# Tuning a nanobody against a bacterial ATP-binding protein

The target is an ATP-binding protein from the Terrabacteria group.

Target sequence: MTTEASRMTRGKGPRVVVVGPCASGKTTLVENLKSVGVDARVSGQEHSAIRNLWQRLEPDVLIALDLDLETLRERRYPTWSAGLYDVQHRRLEEAFEAADVTIDTSETPEEDVLEVALAVIAHYRASSE

Starting nanobody, numbered sequentially along the chain: QVQLVESGGGLVQAGGSLRLSCAASGSSIDGNAMGWYRQAPGKERELVAAIRTLSILEYADSVKGRFTISRDNAKNTVYLQMNSLKPEDTAVYYCNFKEIERRGKLYRINSYWGKGTPVTVSS

Backbone model:
């Protein structure tokens, strides 16, 4: 049973879901969180015309990673169009509005992105008491 | 304002042990990230050990099994126990404190550093 009973048996959360445009660092953050025992998942919301696809992962905590177009081009996609960048952000609008935190990865080092995510988890755990 | 004072460095023979201390003032270390970094002459500063948020421990591969990071919240102090020391551990050791501030959805990390404590391991 990997549903409500499984989550209740573990006695702690949260289920963490990470959203963001391409090259925002979602996979890296999820891998880092998993390595320390956090139930973390990437959502492909930036590729979905269904504006609330991220909700199907049933997040307890939603973390949004963002970056500007220049940083996206520097990291992975040098010829990424402004149009496609805008399309991904429109697909992410509901997720960004619902997020517990939005982290600008253009200005935030990778180790600090992880520390912010851990702090959000700590706040969730204290609030769930 | 946060201040960090390192102590416990010195000269030690290879195979020996040292215990570094970092006493923080101006903010509580409880719930925040603390770490030790080192910088040898002509090299870049590197992470040695950290206590991350949620008390998650991280160690550089080169010190795993020999070094232990710990903290005493009552004394607002972080420690690095260094055992089985090698000449390549020779460096200035710096304490780092990452203070996490939260206002609603806004998170800010304020990073503070000590002045360092030199460690020399002779062969």
């Amino acid at each position: 049973m990997t549903t409500e009973a499984s989550r209740m048996t573990r006695g702690k959360g949260p289920r963490v879901v990470v959203v963001g445009p391409c090259a925002s660092g979602k996979t890296t953050l999820v891998e880092n969180l998993k390595s320390v025992g956090v139930d973390a998942r990437v959502s492909g919301q930036e590729h979905s015309a269904i504006r609330n696809l991220w909700q199907r992962l049933e997040p307890d905590v939603l973390i949004a990673l963002d970056l500007d177009l220049e940083t996206l081009r520097e990291r992975r996609y040098p010829t990424w169009s402004a149009g496609l960048y805008d399309v991904q952000h429109r697909r992410l609008e509901e997720a960004f509005e619902a997020a517990d935190v939005t982290i600008d990865t253009s200005e935030t080092p990778e180790e600090d992105v992880l520390e912010v995510a851990l702090a959000v988890i700590a706040h969730y755990r204290a609030s769930s008491e | 304002q946060v201040q960090l004072v390192e102590s416990g460095g010195g000269l030690v023979q290879a195979g020996g042990s040292l215990r570094l201390s970092c006493a923080a003032s101006g903010s509580s270390i409880d719930g925040n990230a603390m770490g030790w970094y080192r910088q040898a002459p002509g090299k870049e500063r590197e992470l040695v050990a950290a206590i991350r948020t949620l008390s998650i421990l991280e160690y550089a591969d080169s010190v795993k099994g020999r070094f232990t990071i710990s903290r005493d919240n009552a004394k607002n102090t972080v420690y690095l126990q260094m055992n089985s020391l090698k000449p390549e551990d020779t460096a200035v050791y710096y304490c780092n404190f990452k203070e996490i501030e939260r206002r609603g959805k806004l998170y800010r990390i304020n990073s503070y550093w000590g002045k360092g404590t030199p460690v020399t391991v002779s062969s």

All structures and effects described here are computational predictions, not measurements.

## 1. What do Trp52, Val54 and Lys107 do together?

The first step changes the binder's Arg52 to Trp, Leu54 to Val and Tyr107 to Lys. In CDR2, Arg52 forms a salt bridge with the target's Glu115 and lies against Leu114 and Leu118, while Leu54 meets Ile121 and Ala122. In CDR3, Tyr107 covers the target's Val101, Val116, Ala119 and Val120.

Predicted affinity decreases sharply, and the nanobody cannot be placed reliably. Losing a salt bridge while putting a charge on a nonpolar patch may be too much. The starting design remains the baseline, the best design so far.

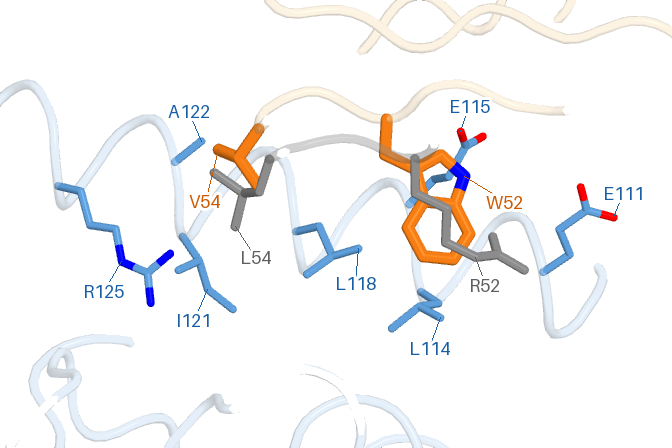
Arg52 to Trp and Leu54 to Val near the target's Glu115, Leu118 and Ile121, with old side chains gray, new ones orange and target residues blue. Throughout, dashed lines are the polar contacts of just the one model drawn; the discussion ignores those that don't recur across predictions.

## 2. How do Tyr56, Gly105 and Val107 fare?

Here Ile56 goes to Tyr, Lys105 to Gly and Tyr107 to Val. Ile56 touches the target's Val36 and Leu118. Lys105 rests on the target's Asp100 and hydrogen-bonds to the backbone of Glu97 and Ala99, while Tyr107 covers its nonpolar patch.

The predicted effect is strongly negative, with no dependable binding mode. Trimming two large CDR3 side chains probably removes much of that loop's grip.

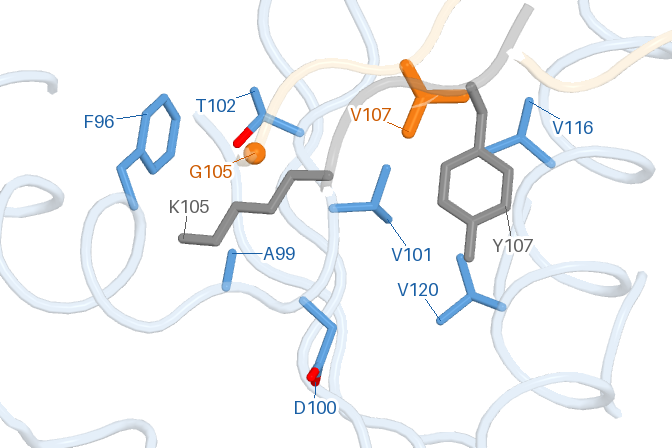
Tyr107 to Val and Lys105 to Gly beside the target's Asp100, Val101 and Val116.

## 3. What about Asp33, Val52 and Gln54?

This step takes Ala33 to Asp, Arg52 to Val and Leu54 to Gln. Ala33, in CDR1, touches the target's Glu115, the salt-bridge partner of Arg52. Leu54 sits against Ile121 and Ala122.

Predicted affinity falls steeply, and the complex becomes uncertain. One plausible cause is that Glu115 loses a positive neighbor and gains a negative one.

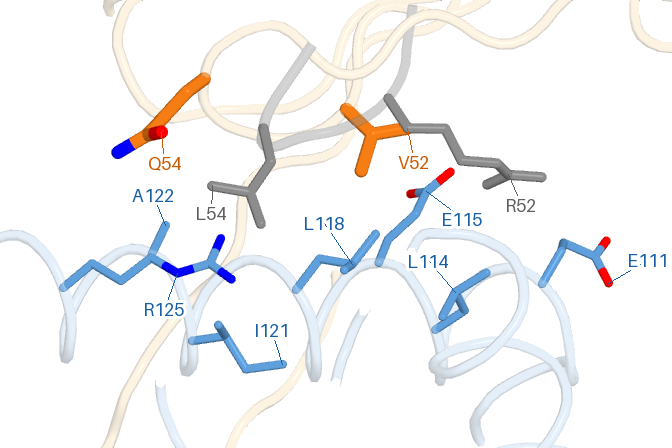
Arg52 to Val and Leu54 to Gln near the target's Glu115, Leu118 and Ile121.

## 4. What happens with glycine at 52?

Changing only Arg52 to Gly tests the side chain that pairs with the target's Glu115 and leans on Leu114 and Leu118.

The result is a large decrease in predicted affinity. Gly52 hardly reaches Glu115. The binder's Leu54 picks up Leu118 and its Ile100 picks up Glu115, apparently without making up the loss. Glycine removes both charge and bulk, so either could matter.

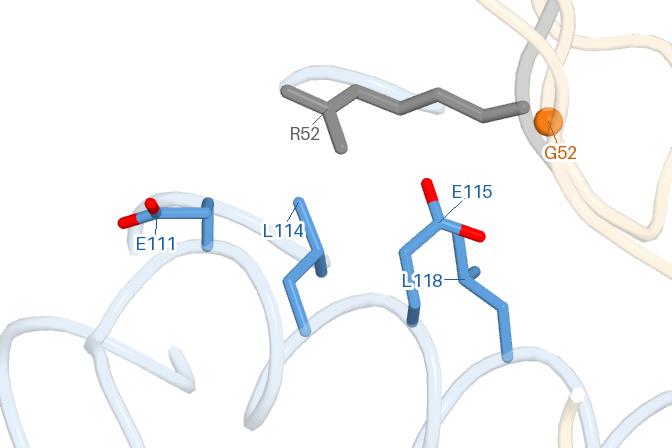
Arg52 to Gly opposite the target's Leu114, Glu115 and Leu118.

## 5. How do Thr54, Met100 and Asn107 combine?

The binder's Leu54 goes to Thr, Ile100 to Met and Tyr107 to Asn. The old residues touch the target's Ile121 and Ala122, its Ala119, and the patch around Val116, respectively.

The predicted effect is again strongly negative, and no trustworthy placement emerges. Smaller polar groups at 54 and 107 likely suit these greasy surfaces poorly, though no single substitution can be blamed.

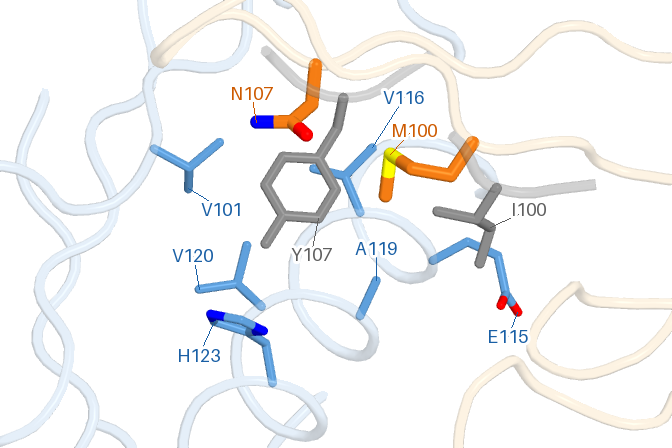
Tyr107 to Asn and Ile100 to Met near the target's Val116, Ala119 and Val120.

## 6. What does lysine do at 109?

The sole substitution is Ile109 to Lys, at a CDR3 position touching the target's Asp112 and Val116.

Predicted affinity drops a long way, leaving the binding geometry unresolved. A lysine near an aspartate looks attractive, but the binder's Lys98 already pairs with Asp112. Another long, charged side chain may crowd that pair and sit badly against Val116.

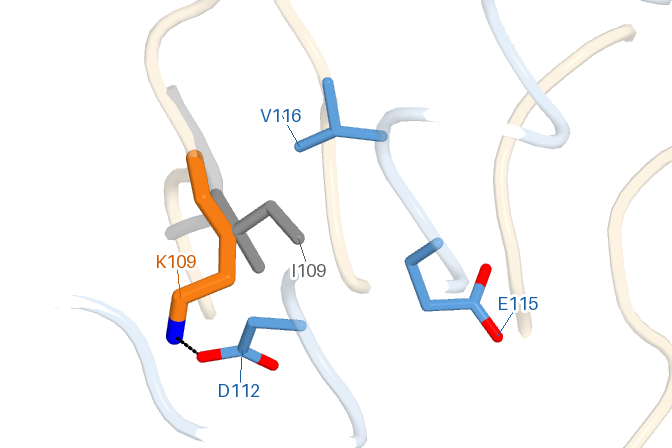
Ile109 to Lys beside the target's Asp112 and Val116.

## 7. What does valine do at 54?

Leu54 to Val now appears alone. The leucine spans the target's Ile121 and Ala122.

Predicted affinity decreases. Val54 keeps Ala122 but loses Ile121, which suggests that reach matters here as well as nonpolar character.

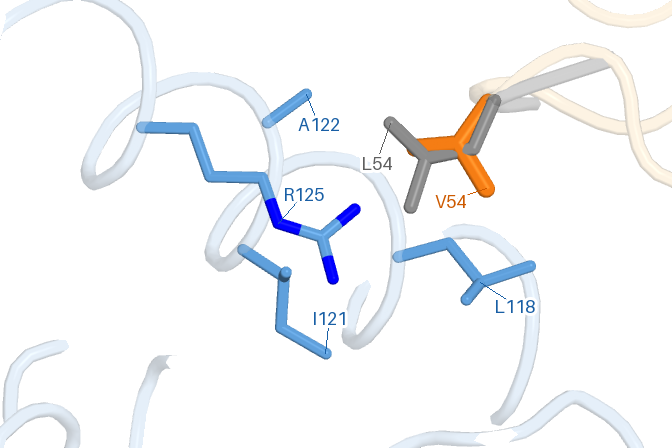
Leu54 to Val near the target's Ile121 and Ala122.

## 8. How does threonine compare with tyrosine at 107?

Tyr107 to Thr replaces the ring lying across the target's Val101, Val116, Ala119 and Val120.

The predicted effect is large and negative. Thr107 retains only Val116. Nearby, the binder's Arg102 lets go of His123, and Lys105 leaves the target's Asp100 while gaining a backbone hydrogen bond with Thr102. The ring seems both to cover the patch and to position the loop.

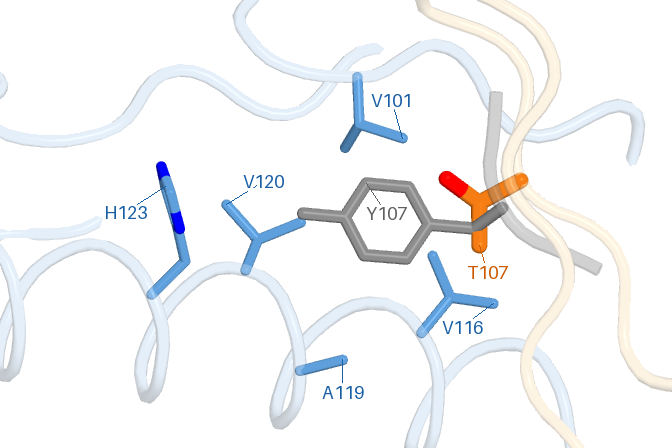
Tyr107 to Thr facing the target's Val101, Val116 and Val120.

## 9. What comes of Asn53, His107 and Tyr109?

This step changes Thr53 to Asn, Tyr107 to His and Ile109 to Tyr. Thr53 hydrogen-bonds to the target's Glu115 through backbone and side chain, and touches Leu118. Tyr107 covers its patch, and Ile109 meets Asp112 and Val116.

Predicted affinity goes down. Asn53 keeps the threonine's contacts and adds Ala119, and Tyr109 adds a hydrogen bond to Asp112. His107, however, loses Val116 and Ala119, which may outweigh those gains.

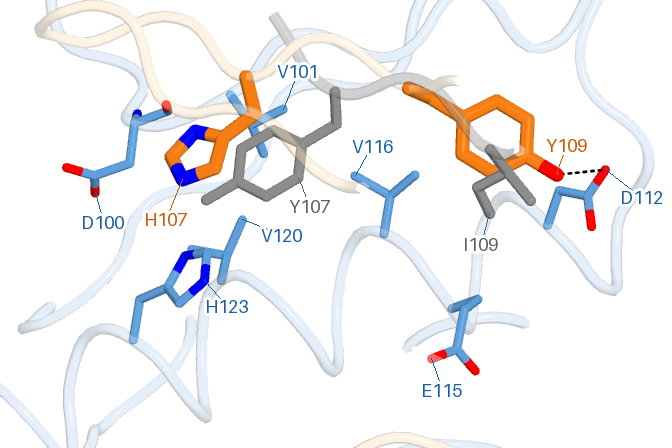
Tyr107 to His and Ile109 to Tyr near the target's Val101, Asp112 and Val116.

## 10. Where do Tyr54, Val56 and Lys109 lead?

Leu54 goes to Tyr, Ile56 to Val and Ile109 to Lys. The old side chains meet the target's Ile121 and Ala122, Val36 and Leu118, and Asp112 and Val116, respectively.

Predicted affinity decreases greatly, with no reliable docking arrangement. Lys109 does this alone in step 6, so little can be learned about the other two.

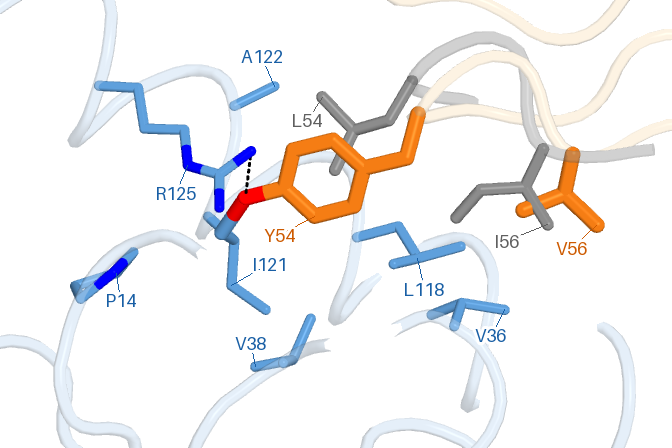
Leu54 to Tyr and Ile56 to Val near the target's Val36, Leu118 and Ile121.

## 11. What does valine do at 53?

Thr53 to Val swaps a hydroxyl for a methyl. That hydroxyl hydrogen-bonds to the target's Glu115, as does the residue's backbone, and the side chain touches Leu118.

Predicted affinity increases, and Val53 joins the baseline. The backbone bond and Leu118 contact survive, while the side-chain bond goes. A nonpolar group of similar shape may suit Leu118 well enough to repay that loss.

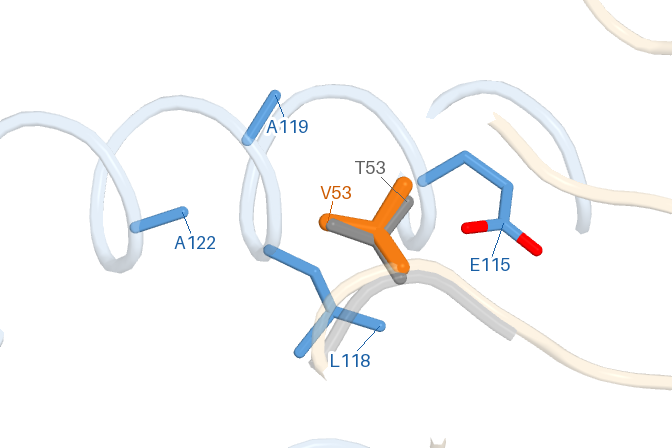
Thr53 to Val beside the target's Glu115 and Leu118.

## 12. And valine at 109?

Ile109 to Val shortens the side chain that touches the target's Asp112 and Val116.

The predicted effect is positive, so Val109 is carried forward. It keeps Asp112 but no longer reaches Val116. The contacts do not explain the gain, though a compact residue might fit more easily.

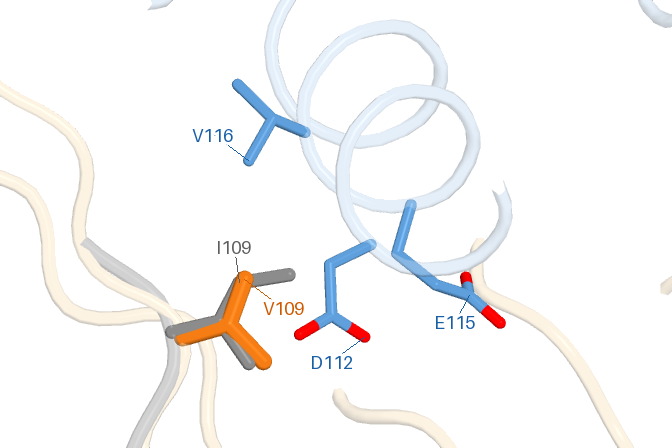
Ile109 to Val near the target's Asp112 and Val116.

## 13. How do Ser33, Leu52 and Tyr102 fare?

Ala33 goes to Ser, Arg52 to Leu and Arg102 to Tyr. In the baseline, Ala33 touches the target's Glu115, Arg52 salt-bridges to it and meets Leu114, and Arg102 lies against His123 and hydrogen-bonds to it.

Predicted affinity rises, and all three enter the baseline. The nanobody settles into a shifted position, with Ser33 hydrogen-bonding to Glu115 and Leu52 resting on Glu115 and Leu118. Tyr102 spreads over the target's Asp100, Val101, Ala119, Val120 and His123, and hydrogen-bonds to the Asp100 backbone. Tyr107 gives up Ala119 and Val120 to reach Ile103 and the Asp104 backbone.

The salt bridge at 52 is thus dispensable in this combination, perhaps because leucine keeps bulk there and serine offers Glu115 a polar partner.

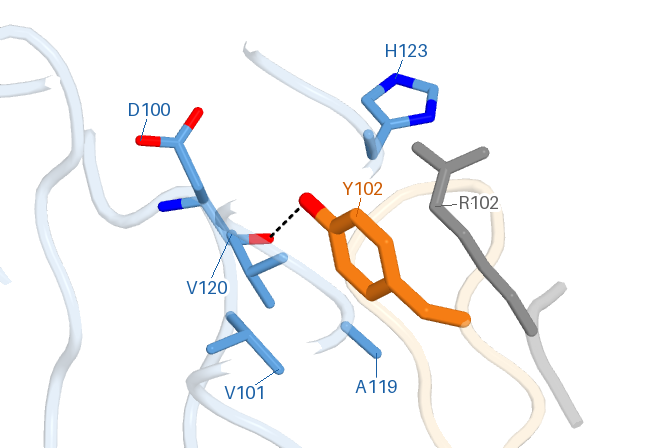
Arg102 to Tyr among the target's Asp100, Val101, Val120 and His123.

## 14. What if position 102 returns to arginine?

Tyr102 to Arg reverses just one of those substitutions, removing the ring that stretches from the target's Asp100 to His123.

Predicted affinity decreases. Arg102 holds only His123, and Tyr107 slips back to Ala119 and Val120, losing Ile103 and Asp104. This isolates a benefit of Tyr102, which probably covers the patch while freeing Tyr107 to engage the target's strand.

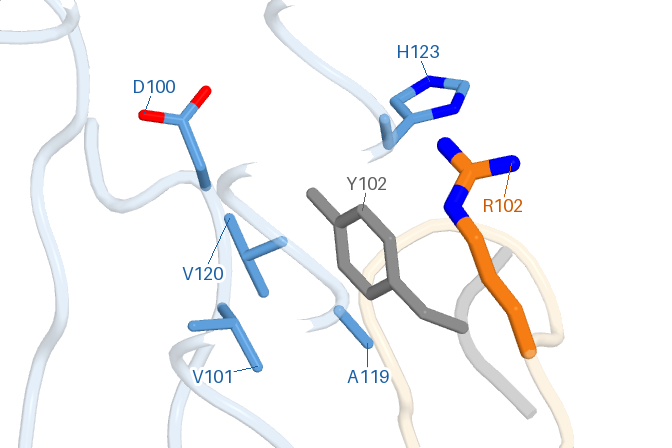
Tyr102 to Arg near the target's Val101, Val120 and His123.

## 15. How does glutamine behave at 107?

Next comes Tyr107 to Gln. The tyrosine now touches the target's Val101, Ile103 and Val116, and hydrogen-bonds to Thr108 and the Asp104 backbone.

The predicted effect is heavily negative. Gln107 keeps only Val101 and Val116. CDR2 loosens too, with Leu52 and Val53 losing their hold on Glu115 and Leu54 leaving Leu118. The tyrosine appears to steady the whole interface.

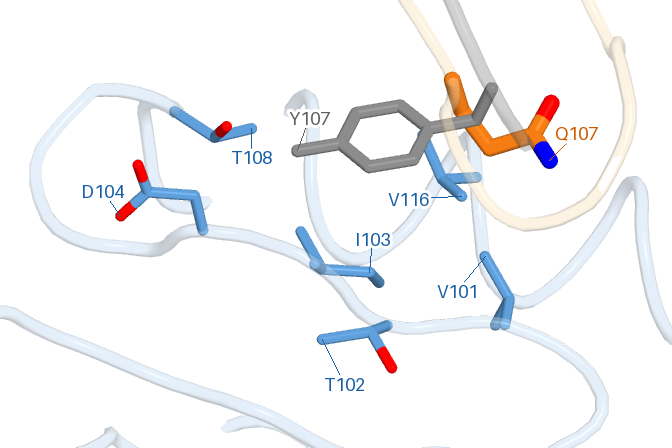
Tyr107 to Gln near the target's Ile103, Asp104 and Thr108.

## 16. What about Lys33, Trp54 and Phe56?

Ser33 goes to Lys, Leu54 to Trp and Ile56 to Phe. Ser33 hydrogen-bonds to the target's Glu115, Leu54 touches Leu118, Ile121 and Ala122, and Ile56 meets Val36 and Leu118.

Predicted affinity declines. Lys33 touches Glu115 without forming a salt bridge or hydrogen bond. Trp54 gains Val38, Arg125 and a hydrogen bond to the Leu118 backbone, but loses Ala122. Phe56 and Leu52 both lose Leu118, so the added bulk may disturb a snug fit.

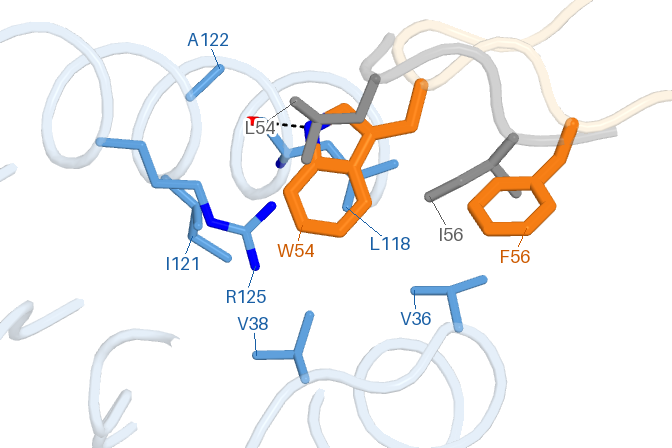
Leu54 to Trp and Ile56 to Phe around the target's Val36, Leu118 and Ile121.

## 17. What follows from Ser52, Asp58 and Asn102?

This step changes Leu52 to Ser, Glu58 to Asp and Tyr102 to Asn. Leu52 rests on the target's Glu115 and Leu118, Glu58 grazes Leu114, and Tyr102 covers the surface from Asp100 to His123.

A large decrease in predicted affinity follows. Ser52 only brushes the helix, while Asp58 and Asn102 make no lasting contact. The nanobody shifts, and Val53 loses its backbone bond to Glu115. Shrinking both 52 and 102 likely leaves too little surface engaged.

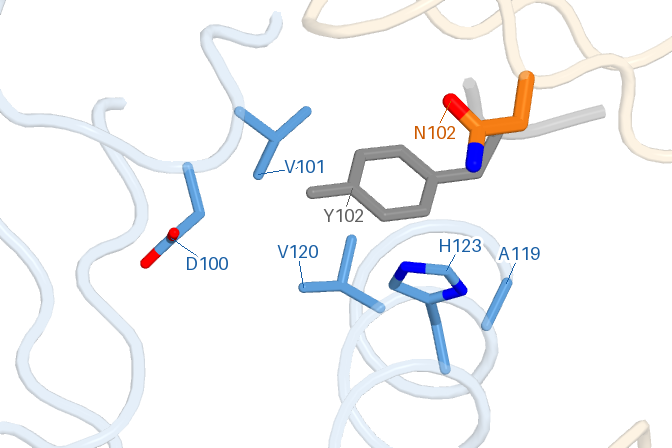
Tyr102 to Asn opposite the target's Val101, Val120 and His123.

## 18. What do Ser30, Tyr101 and Asp111 do?

The binder's Asp30 goes to Ser, Glu101 to Tyr and Ser111 to Asp. None of the old residues touches the target consistently.

The predicted effect is positive, and all three join the baseline. The new residues also stay clear of the target, so contacts offer no explanation. Loop shape or overall charge could be involved.

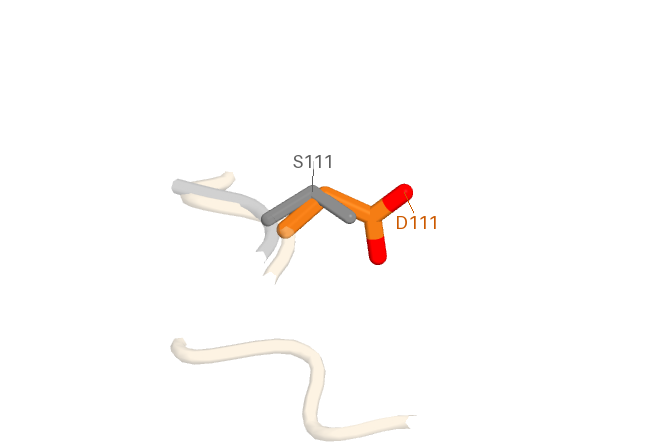
Ser111 to Asp, with no target residue close enough to be drawn.

## What does this target want?

The design from step 18 is the best overall, with a confidently modelled interface and much higher predicted affinity than the start. It carries Ser30, Ser33, Leu52, Val53, Tyr101, Tyr102, Val109 and Asp111.

Final sequence: QVQLVESGGGLVQAGGSLRLSCAASGSSISGNSMGWYRQAPGKERELVAAILVLSILEYADSVKGRFTISRDNAKNTVYLQMNSLKPEDTAVYYCNFKEIYYRGKLYRVNDYWGKGTPVTVSS

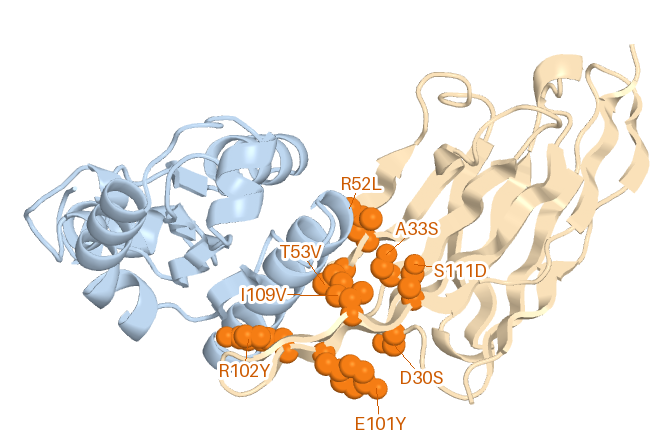
The final complex, with the target pale blue, the binder pale orange and side chains that differ from the start as orange spheres.

The predictions favor tyrosines at binder positions 102 and 107, each supported by single substitutions. Tyr102 covers the target's Val101, Ala119 and Val120, while Tyr107 links Val116 on the helix to the strand at Ile103 and Asp104.

In CDR2, they favor medium-sized aliphatic side chains around the target's Leu118: Leu52, Val53, Leu54 and Ile56. The target's Glu115 takes hydrogen bonds from Ser33 and the Val53 backbone, although Ser33 and Leu52 are only introduced as part of a group. Beside the target's Asp112, compact Val109 is preferred, next to the salt bridge from the untested Lys98.

The predictions disfavor smaller replacements for either tyrosine, very small residues at 52, valine at 54, lysine at 109, and the bulky combination at 33, 54 and 56. Even beside acidic residues, this target seems to reward close nonpolar fit over added positive charge.